Interviewer: What stands out at this site on D,D-heptose 1,7-bisphosphate phosphatase from Pseudomonadota?

Designer: A phenylalanine on an exposed strand, offering both its ring and its backbone to our binder, a nanobody. All structures and binding changes here are computed predictions, not observations.

Interviewer: The target sequence is MPDWMATHMKLLILDRDGVINEDSPDYIKSPDEWIPIAGSLEAMGELSRAGWSLVVATNQSGVARGYYDVQMLNRIHTRMYKAANEAGGHIDAVFFCPHGPEDGCDCRKPLPGMIIDIARRYHMQPTDCIMVGDSLRDLQAIAAAGGHPLLVRTGNGESTEAAGNLPAGTLVFDNLAAVARHLLTHEPMRSAPTAE

The starting nanobody is QVQLQESGGGSVQAGGSLKLSCAASGRDSKGLAMGWFRQAPGQDREFVATIYFNGSTSYADSVKGRFTISRDNAKNTGYLQMNSLKPEDTAVYYCAAGGRYESLPFDNADYWGQGTQVTVSS

The two are predicted to dock like this:
Amino acid sequence: MPDWMATHMKLLILDRDGVINEDSPDYIKSPDEWIPIAGSLEAMGELSRAGWSLVVATNQSGVARGYYDVQMLNRIHTRMYKAANEAGGHIDAVFFCPHGPEDGCDCRKPLPGMIIDIARRYHMQPTDCIMVGDSLRDLQAIAAAGGHPLLVRTGNGESTEAAGNLPAGTLVFDNLAAVARHLLTHEPMRSAPTAE
Amino acid sequence: QVQLQESGGGSVQAGGSLKLSCAASGRDSKGLAMGWFRQAPGQDREFVATIYFNGSTSYADSVKGRFTISRDNAKNTGYLQMNSLKPEDTAVYYCAAGGRYESLPFDNADYWGQGTQVTVSS
Repeated sequence: MPDWMATHMKLLILDRDGVINEDSPDYIKSPDEWIPIAGSLEAMGELSRAGWSLVVATNQSGVARGYYDVQMLNRIHTRMYKAANEAGGHIDAVFFCPHGPEDGCDCRKPLPGMIIDIARRYHMQPTDCIMVGDSLRDLQAIAAAGGHPLLVRTGNGESTEAAGNLPAGTLVFDNLAAVARHLLTHEPMRSAPTAE
Repeated sequence: QVQLQESGGGSVQAGGSLKLSCAASGRDSKGLAMGWFRQAPGQDREFVATIYFNGSTSYADSVKGRFTISRDNAKNTGYLQMNSLKPEDTAVYYCAAGGRYESLPFDNADYWGQGTQVTVSS
């Protein structure tokens, strides 16, 4: 593979709750509690078919709080992965932060640690990364890495928009399907075509 | 880049035990989540177990209670102790590694070993 292809990757970072699936004030503690938002899985399918890599970055303080363990979290993520595949989408990786607010980690949003780790894995500059979230912490995490925040109005997103103080340059969409339509008609800089 | 070296595969009779090792080396190899997957002929690769740097673990239902994943952070090495082996456990076992807190039950981990054969005869 030519080196230049490794530097021009279409990558979209997604929050999980409120973007892909319905959020819950009682946490999502089993696969049965994980419920996709109407249209989100189909949007992921459209993005994957168009060559986008999809990576999830999610705060999961329920682990630190003892509401579920990593075993159960991985079962939930297996269900999410399969549901996306059934809609034609492919989740390339799921990054999570298992910590609570007082644990002093570097990965819990609004800190950019997961974004930086993802950028490193995909050999991208953090400033080229794009993240979709429904809460201010999501937008702050990607902005702190120098990337591009996209807000959806699903989940907590209407409240997030109404509260204001969004990072500069935040684009706002009704849902993940609207994000997909935008990206598919306004593609970022592409890799040069292969010489064949 | 991270390199993974597996060892410890082999043949054993049903009811027996084996211990697999996976040594991680290279730039940014410390702190990674480490896991094991397996693939029998004609089947998809399946998740076996994951261990995170903080010691948290996850197991496939088919191996829980029989297999134990562990790690030695000083040696940057993960281990899979496989007890009460069954013929159905026969497969090539792959070590895998990903980000510090990454779900590894997916067949898309960032780094993979070459695989080691485990054969359990009845």

Numbering runs sequentially along each chain. How do they meet?

Designer: The binder's CDR3 loop pairs backbones with target Val94 and that phenylalanine, Phe96, and forms salt bridges with Asp106, Asp117 and Arg121. CDR2 rests against the target helix carrying Val70, Gln71 and Asn74.

Interviewer: In the first trial, do the binder mutations T57N, S103E and D110S improve binding?

Designer: No, predicted binding stays about the same, so the start remains the working design. Binder Glu103 keeps serine's hydrogen bond to target His77 but loses the one to Asn74. Ser110 trades a salt bridge to target Arg121 for a hydrogen bond, and position 57 stays peripheral.

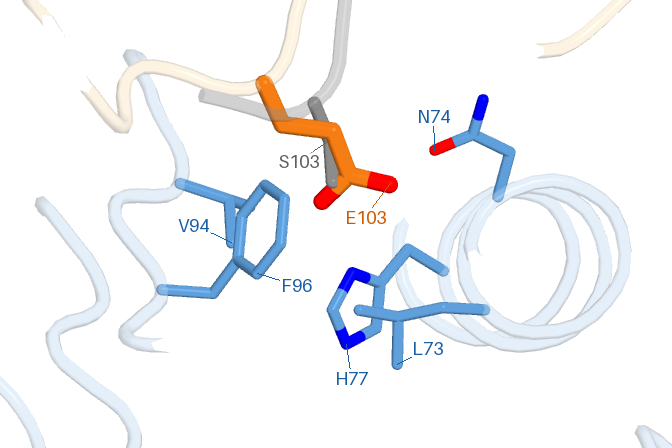
S103E near target Asn74, His77, Val94 and Phe96, with the old side chain gray, the new one orange and target residues blue. Throughout, dashed lines are the polar contacts of just the one model drawn; the text goes by what most predictions agree on, which may be fewer bonds.

Interviewer: Would Y59S, E102F and D110T mature affinity?

Designer: No, predicted affinity erodes sharply. Binder Ser59 retains the backbone bond to target Gln71, and Phe102 still touches Phe95. Both salt bridges to target Arg121 vanish, though that alone may not explain the drop.

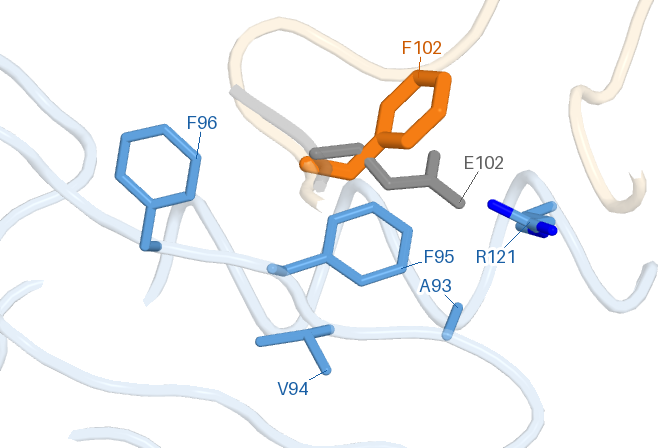
E102F near target Phe95 and Arg121.

Interviewer: Would a variant with Y101I, F106M and D110N outcompete the working design?

Designer: No, it is predicted to lose badly, with no reliable placement on the target. Binder Tyr101 had covered target Phe96, Pro98 and His99, and Phe106 had covered His77, Thr78 and Tyr81. Removing both rings along with Asp110's charge may leave too little anchorage.

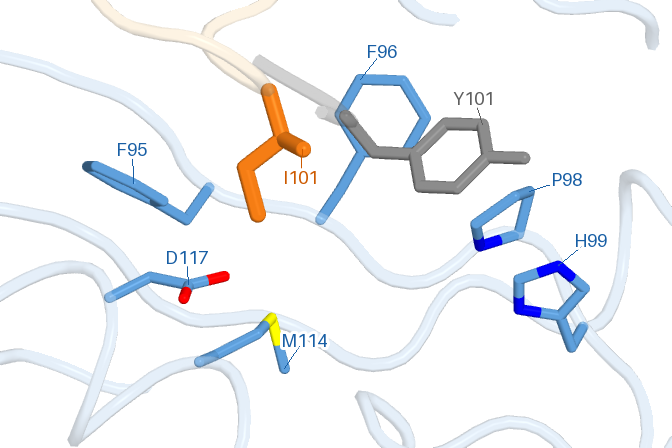
Y101I with target Phe96, Pro98 and His99.

Interviewer: True or false: G99S, E102F and S103L boost affinity.

Designer: False; predicted affinity falls steeply. Binder Ser99 gains a hydrogen bond to target Asp117, but Phe102 gives up the Arg121 salt bridge and Leu103 loses the bonds to Asn74 and His77. Binder Tyr101 also leaves target Pro98 and His99. No single mutation can be blamed.

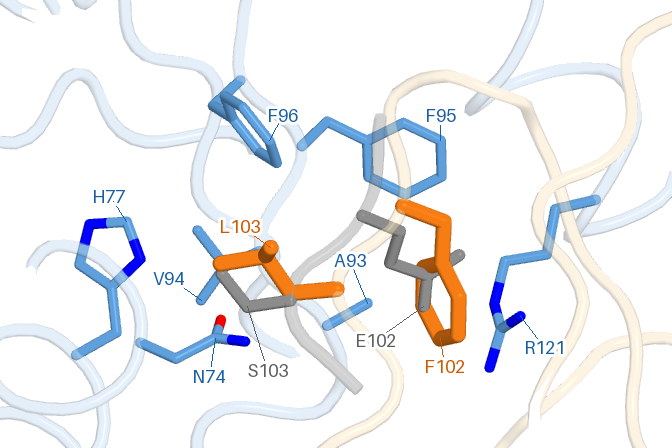
S103L and E102F near target Asn74, His77, Phe95 and Arg121.

Interviewer: Does S56L alone make it bind better?

Designer: No, modelled binding is about level, so it isn't kept. In CDR2, leucine still touches target Val70 and also reaches Pro98. Binder Ser58 and Tyr101 lose packing on target Gln71 and Phe96, perhaps cancelling the gain.

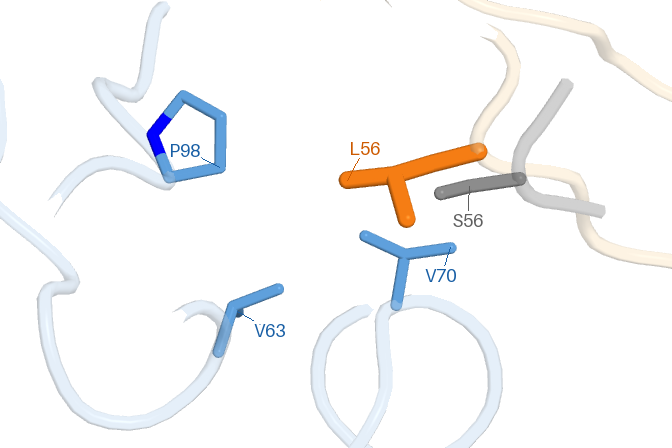
S56L near target Val63, Val70 and Pro98.

Interviewer: Are S58Y, R100M and F106H affinity-maturing?

Designer: No, computed affinity erodes heavily, and the binder shifts position. Its Tyr58 adds packing on target Asn74, but Met100 loses the salt bridges to Asp106 and Asp117, and His106 makes no lasting contact. The target helix may prefer the more hydrophobic phenylalanine ring.

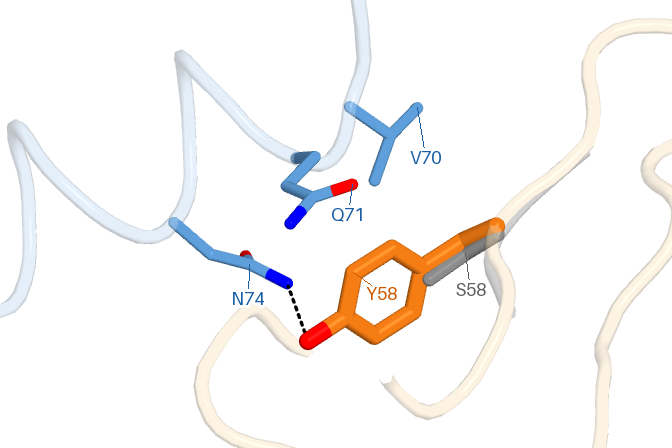
S58Y near target Val70, Gln71 and Asn74, with the old binder laid onto the new pose.

Interviewer: Would S58A, E102L and P105V together outcompete the working design?

Designer: Yes, the prediction favors them, and this becomes the working design. Binder Ala58 still rests on target Val70 and Gln71, Leu102 on Phe95, and Val105 on Asn74. Binder Tyr101 moves toward target Asp106, Met114 and Asp117. Position 58 loses its hydrogen bond, and positions 100 and 102 their salt bridges. Leucine may suit the nonpolar Phe95 ring better than glutamate, but the credit is shared.

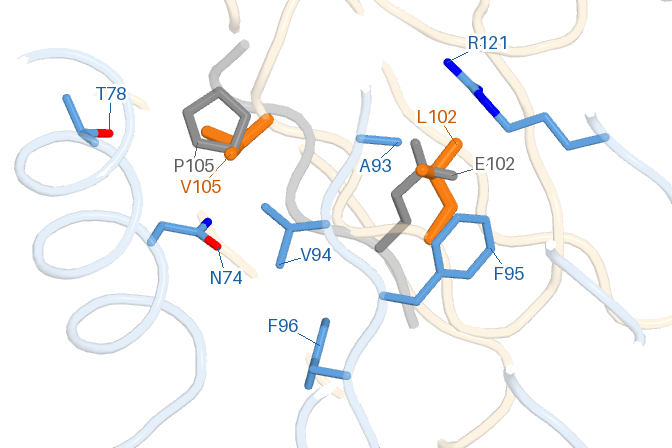
E102L and P105V near target Asn74, Phe95 and Arg121.

Interviewer: True or false: Y59L, S103G and N108Q raise affinity.

Designer: False; predicted affinity drops a long way. All three keep their hydrogen bonds, but binder Gly103 has no side chain to pack on target Val94 and Phe96. Glycine could also loosen the loop, although the contacts only partly explain so large a loss.

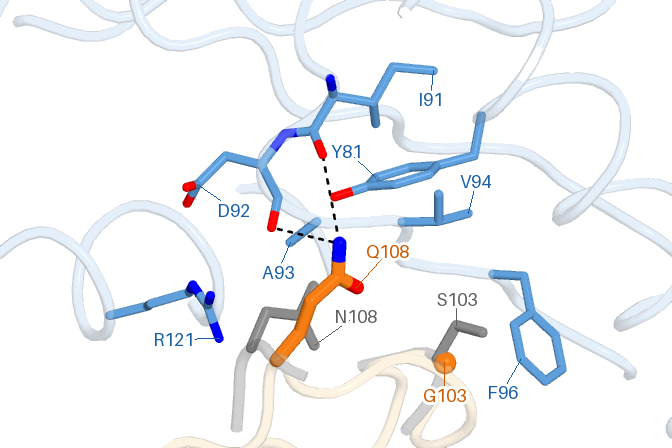
N108Q and S103G near target Asp92, Val94, Phe96 and Arg121.

Interviewer: Does D110A improve binding?

Designer: No, predicted binding hardly moves, and Asp110 stays. Alanine removes the remaining salt bridge to target Arg121, while binder Arg100 regains one with target Asp106 and Tyr101 returns to Pro98 and His99. The Arg121 bridge seems dispensable here, perhaps because other contacts compensate.

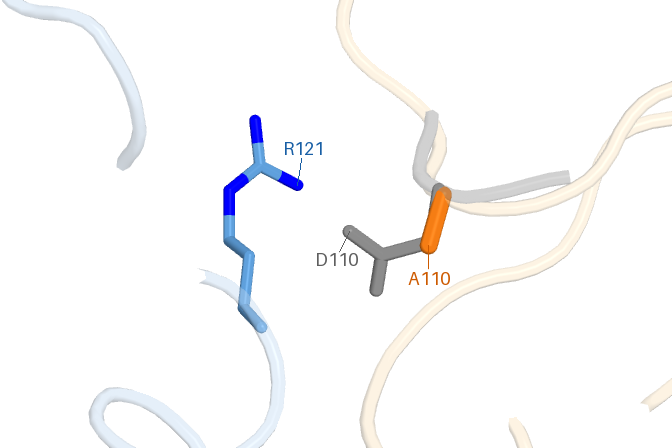
D110A beside target Arg121.

Interviewer: Would T57I, L102G and D110E mature affinity?

Designer: No, modelled affinity erodes. Binder Ile57 remains peripheral, and Glu110 moves its salt bridge to target Arg120. Gly102 only grazes target Phe95, so the loss of leucine's packing is a likely contributor.

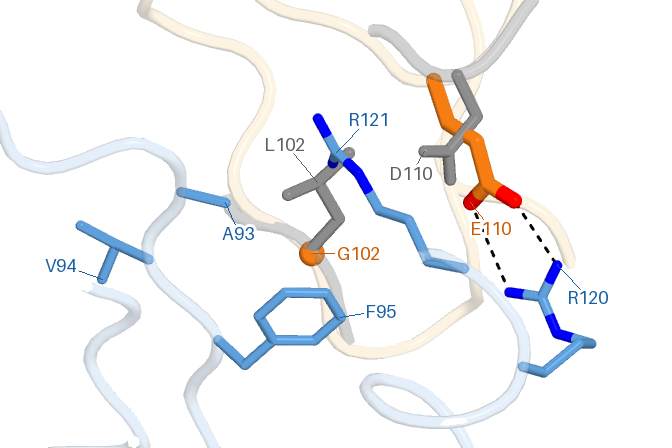
L102G and D110E near target Phe95, Arg120 and Arg121.

Interviewer: Would G99S by itself outcompete the working design?

Designer: Yes, it is predicted to, and we carry it forward. Where glycine made no lasting contact, binder Ser99 packs on target Phe95 and hydrogen-bonds to Asp117. A small polar side chain appears to fill that space well, though it didn't rescue the earlier combination with E102F and S103L.

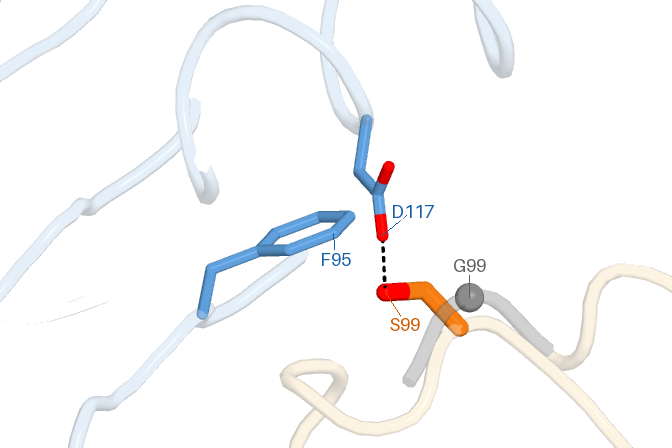
G99S near target Phe95 and Asp117.

Interviewer: True or false: S56N, F106L and D110R boost affinity.

Designer: False; computed affinity goes far down. Binder Asn56 still touches target Val70, but Leu106 holds only Tyr81, losing His77 and Thr78. Arg110 replaces a salt bridge with a positive charge near target Arg120 and Arg121. Lost packing and repulsion could both contribute.

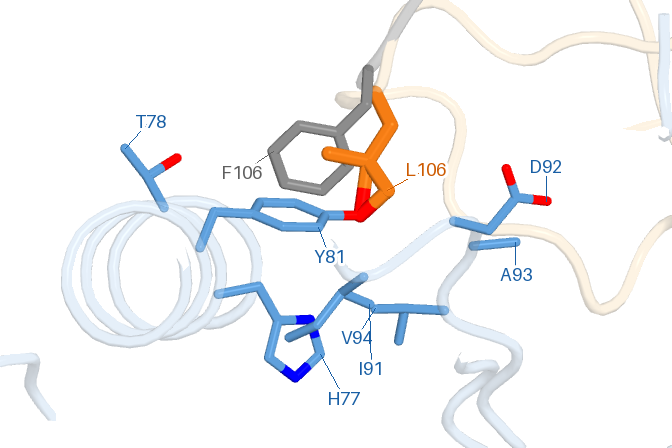
F106L near target His77, Thr78 and Tyr81.

Interviewer: Do S56L, Y101W and S103I make it bind better?

Designer: Yes, predicted binding goes up, giving a new working design. Binder Leu56 extends from target Val70 to Val63 and Pro98. Trp101 covers target Phe96, Pro98, His99 and Cys107, leaving tyrosine's spot by Met114 and Asp117. Ile103 adds Leu73 and His77 to its Val94 and Phe96 contacts. Binder Arg100 regains both salt bridges, while Ser99 lets go of target Asp117. Fuller nonpolar packing probably helps, but S56L alone was neutral earlier and the other two aren't isolated.

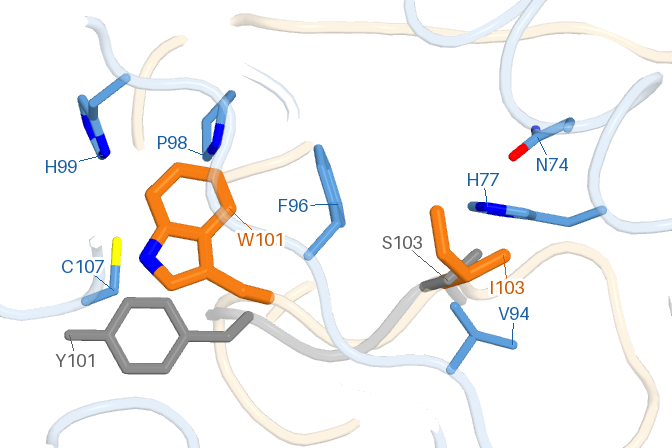
Y101W and S103I near target His77, Val94, Phe96, Pro98, His99 and Cys107.

Interviewer: Are L102F, I103L and V105A affinity-maturing?

Designer: No, predicted affinity erodes. Binder Phe102 adds contact with target Arg121 and Ala105 still touches Asn74, but Leu103 misses Leu73, and binder Ser99 slips off target Phe95. Isoleucine's branching near the backbone may fit this strand pairing better.

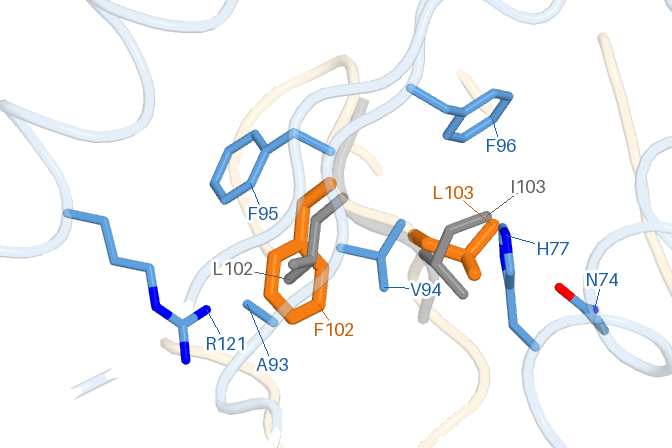
I103L and L102F near target His77, Val94, Phe95 and Arg121.

Interviewer: Would A58G, W101F and D110E outcompete the working design?

Designer: No, they are expected to lose by a wide margin. Binder Gly58 only brushes the target helix, and Phe101 sits toward target Met114 and Asp117, abandoning Pro98 and His99. Glu110 keeps the Arg121 salt bridge, so I suspect the two smaller residues.

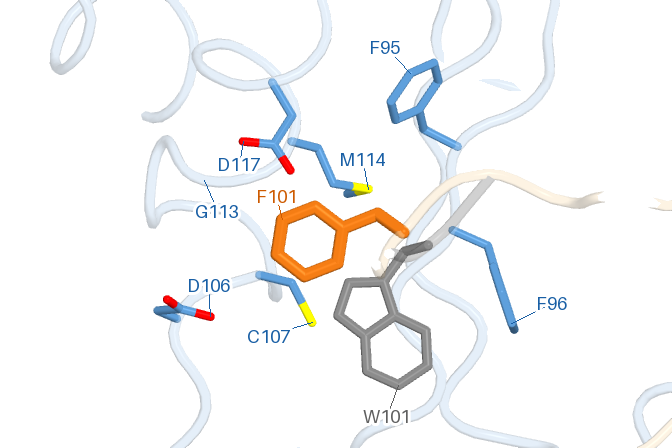
W101F near target Phe96, Cys107, Met114 and Asp117.

Interviewer: True or false: Y59P, L102Y and I103L raise affinity.

Designer: False; predicted affinity falls sharply. Binder Tyr102 gains a hydrogen bond to target Arg121, but Leu103 again misses Leu73, and binder Phe106 loses target His77. Pro59 keeps the backbone bond to target Gln71, yet might strain CDR2.

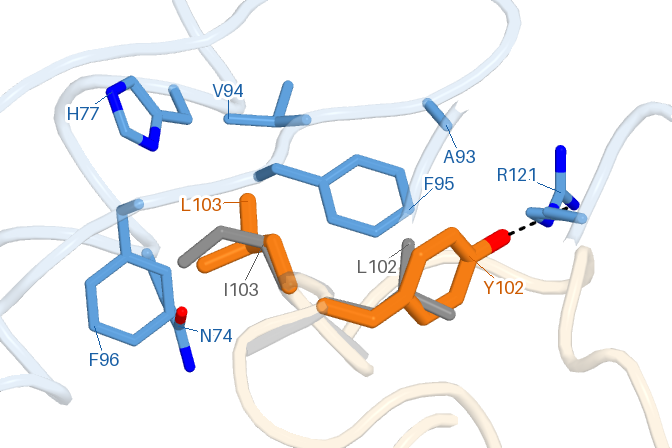
I103L and L102Y near target His77, Val94, Phe95 and Arg121.

Interviewer: Which design is best overall?

Designer: The one carrying S56L, S58A, G99S, Y101W, E102L, S103I and P105V. It is predicted to bind far better than the start, with a confidently modelled interface. Its sequence is QVQLQESGGGSVQAGGSLKLSCAASGRDSKGLAMGWFRQAPGQDREFVATIYFNGLTAYADSVKGRFTISRDNAKNTGYLQMNSLKPEDTAVYYCAAGSRWLILVFDNADYWGQGTQVTVSS

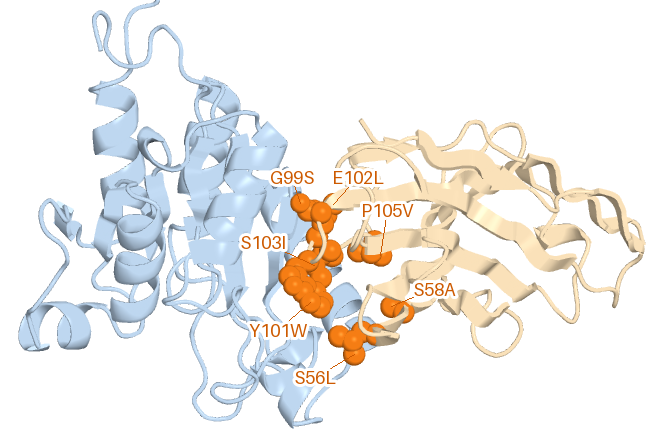
The whole final complex, with the target pale blue, the binder pale orange and side chains that differ from the start as orange spheres.

Interviewer: So what does this target want from a binder?

Designer: The predictions favor backbone pairing from binder positions 101 and 103 to target Phe96 and Val94, surrounded by nonpolar packing. That means tryptophan at 101 toward Pro98 and His99, leucine at 102 on Phe95, isoleucine at 103 reaching Leu73, and phenylalanine at 106 across His77, Thr78 and Tyr81. Serine at 99 beside Phe95 is the only gain isolated by a single mutation. Binder Leu56, Ala58 and Val105 line the target helices, while Asp61, Arg100 and Asp110 supply salt bridges, the last apparently optional.

They disfavor aromatics at 102, glycine at 58, 102 or 103, leucine at 103, arginine at 110, and replacing Tyr59 or Phe106. Those warnings all come from combined mutations, so each is tentative.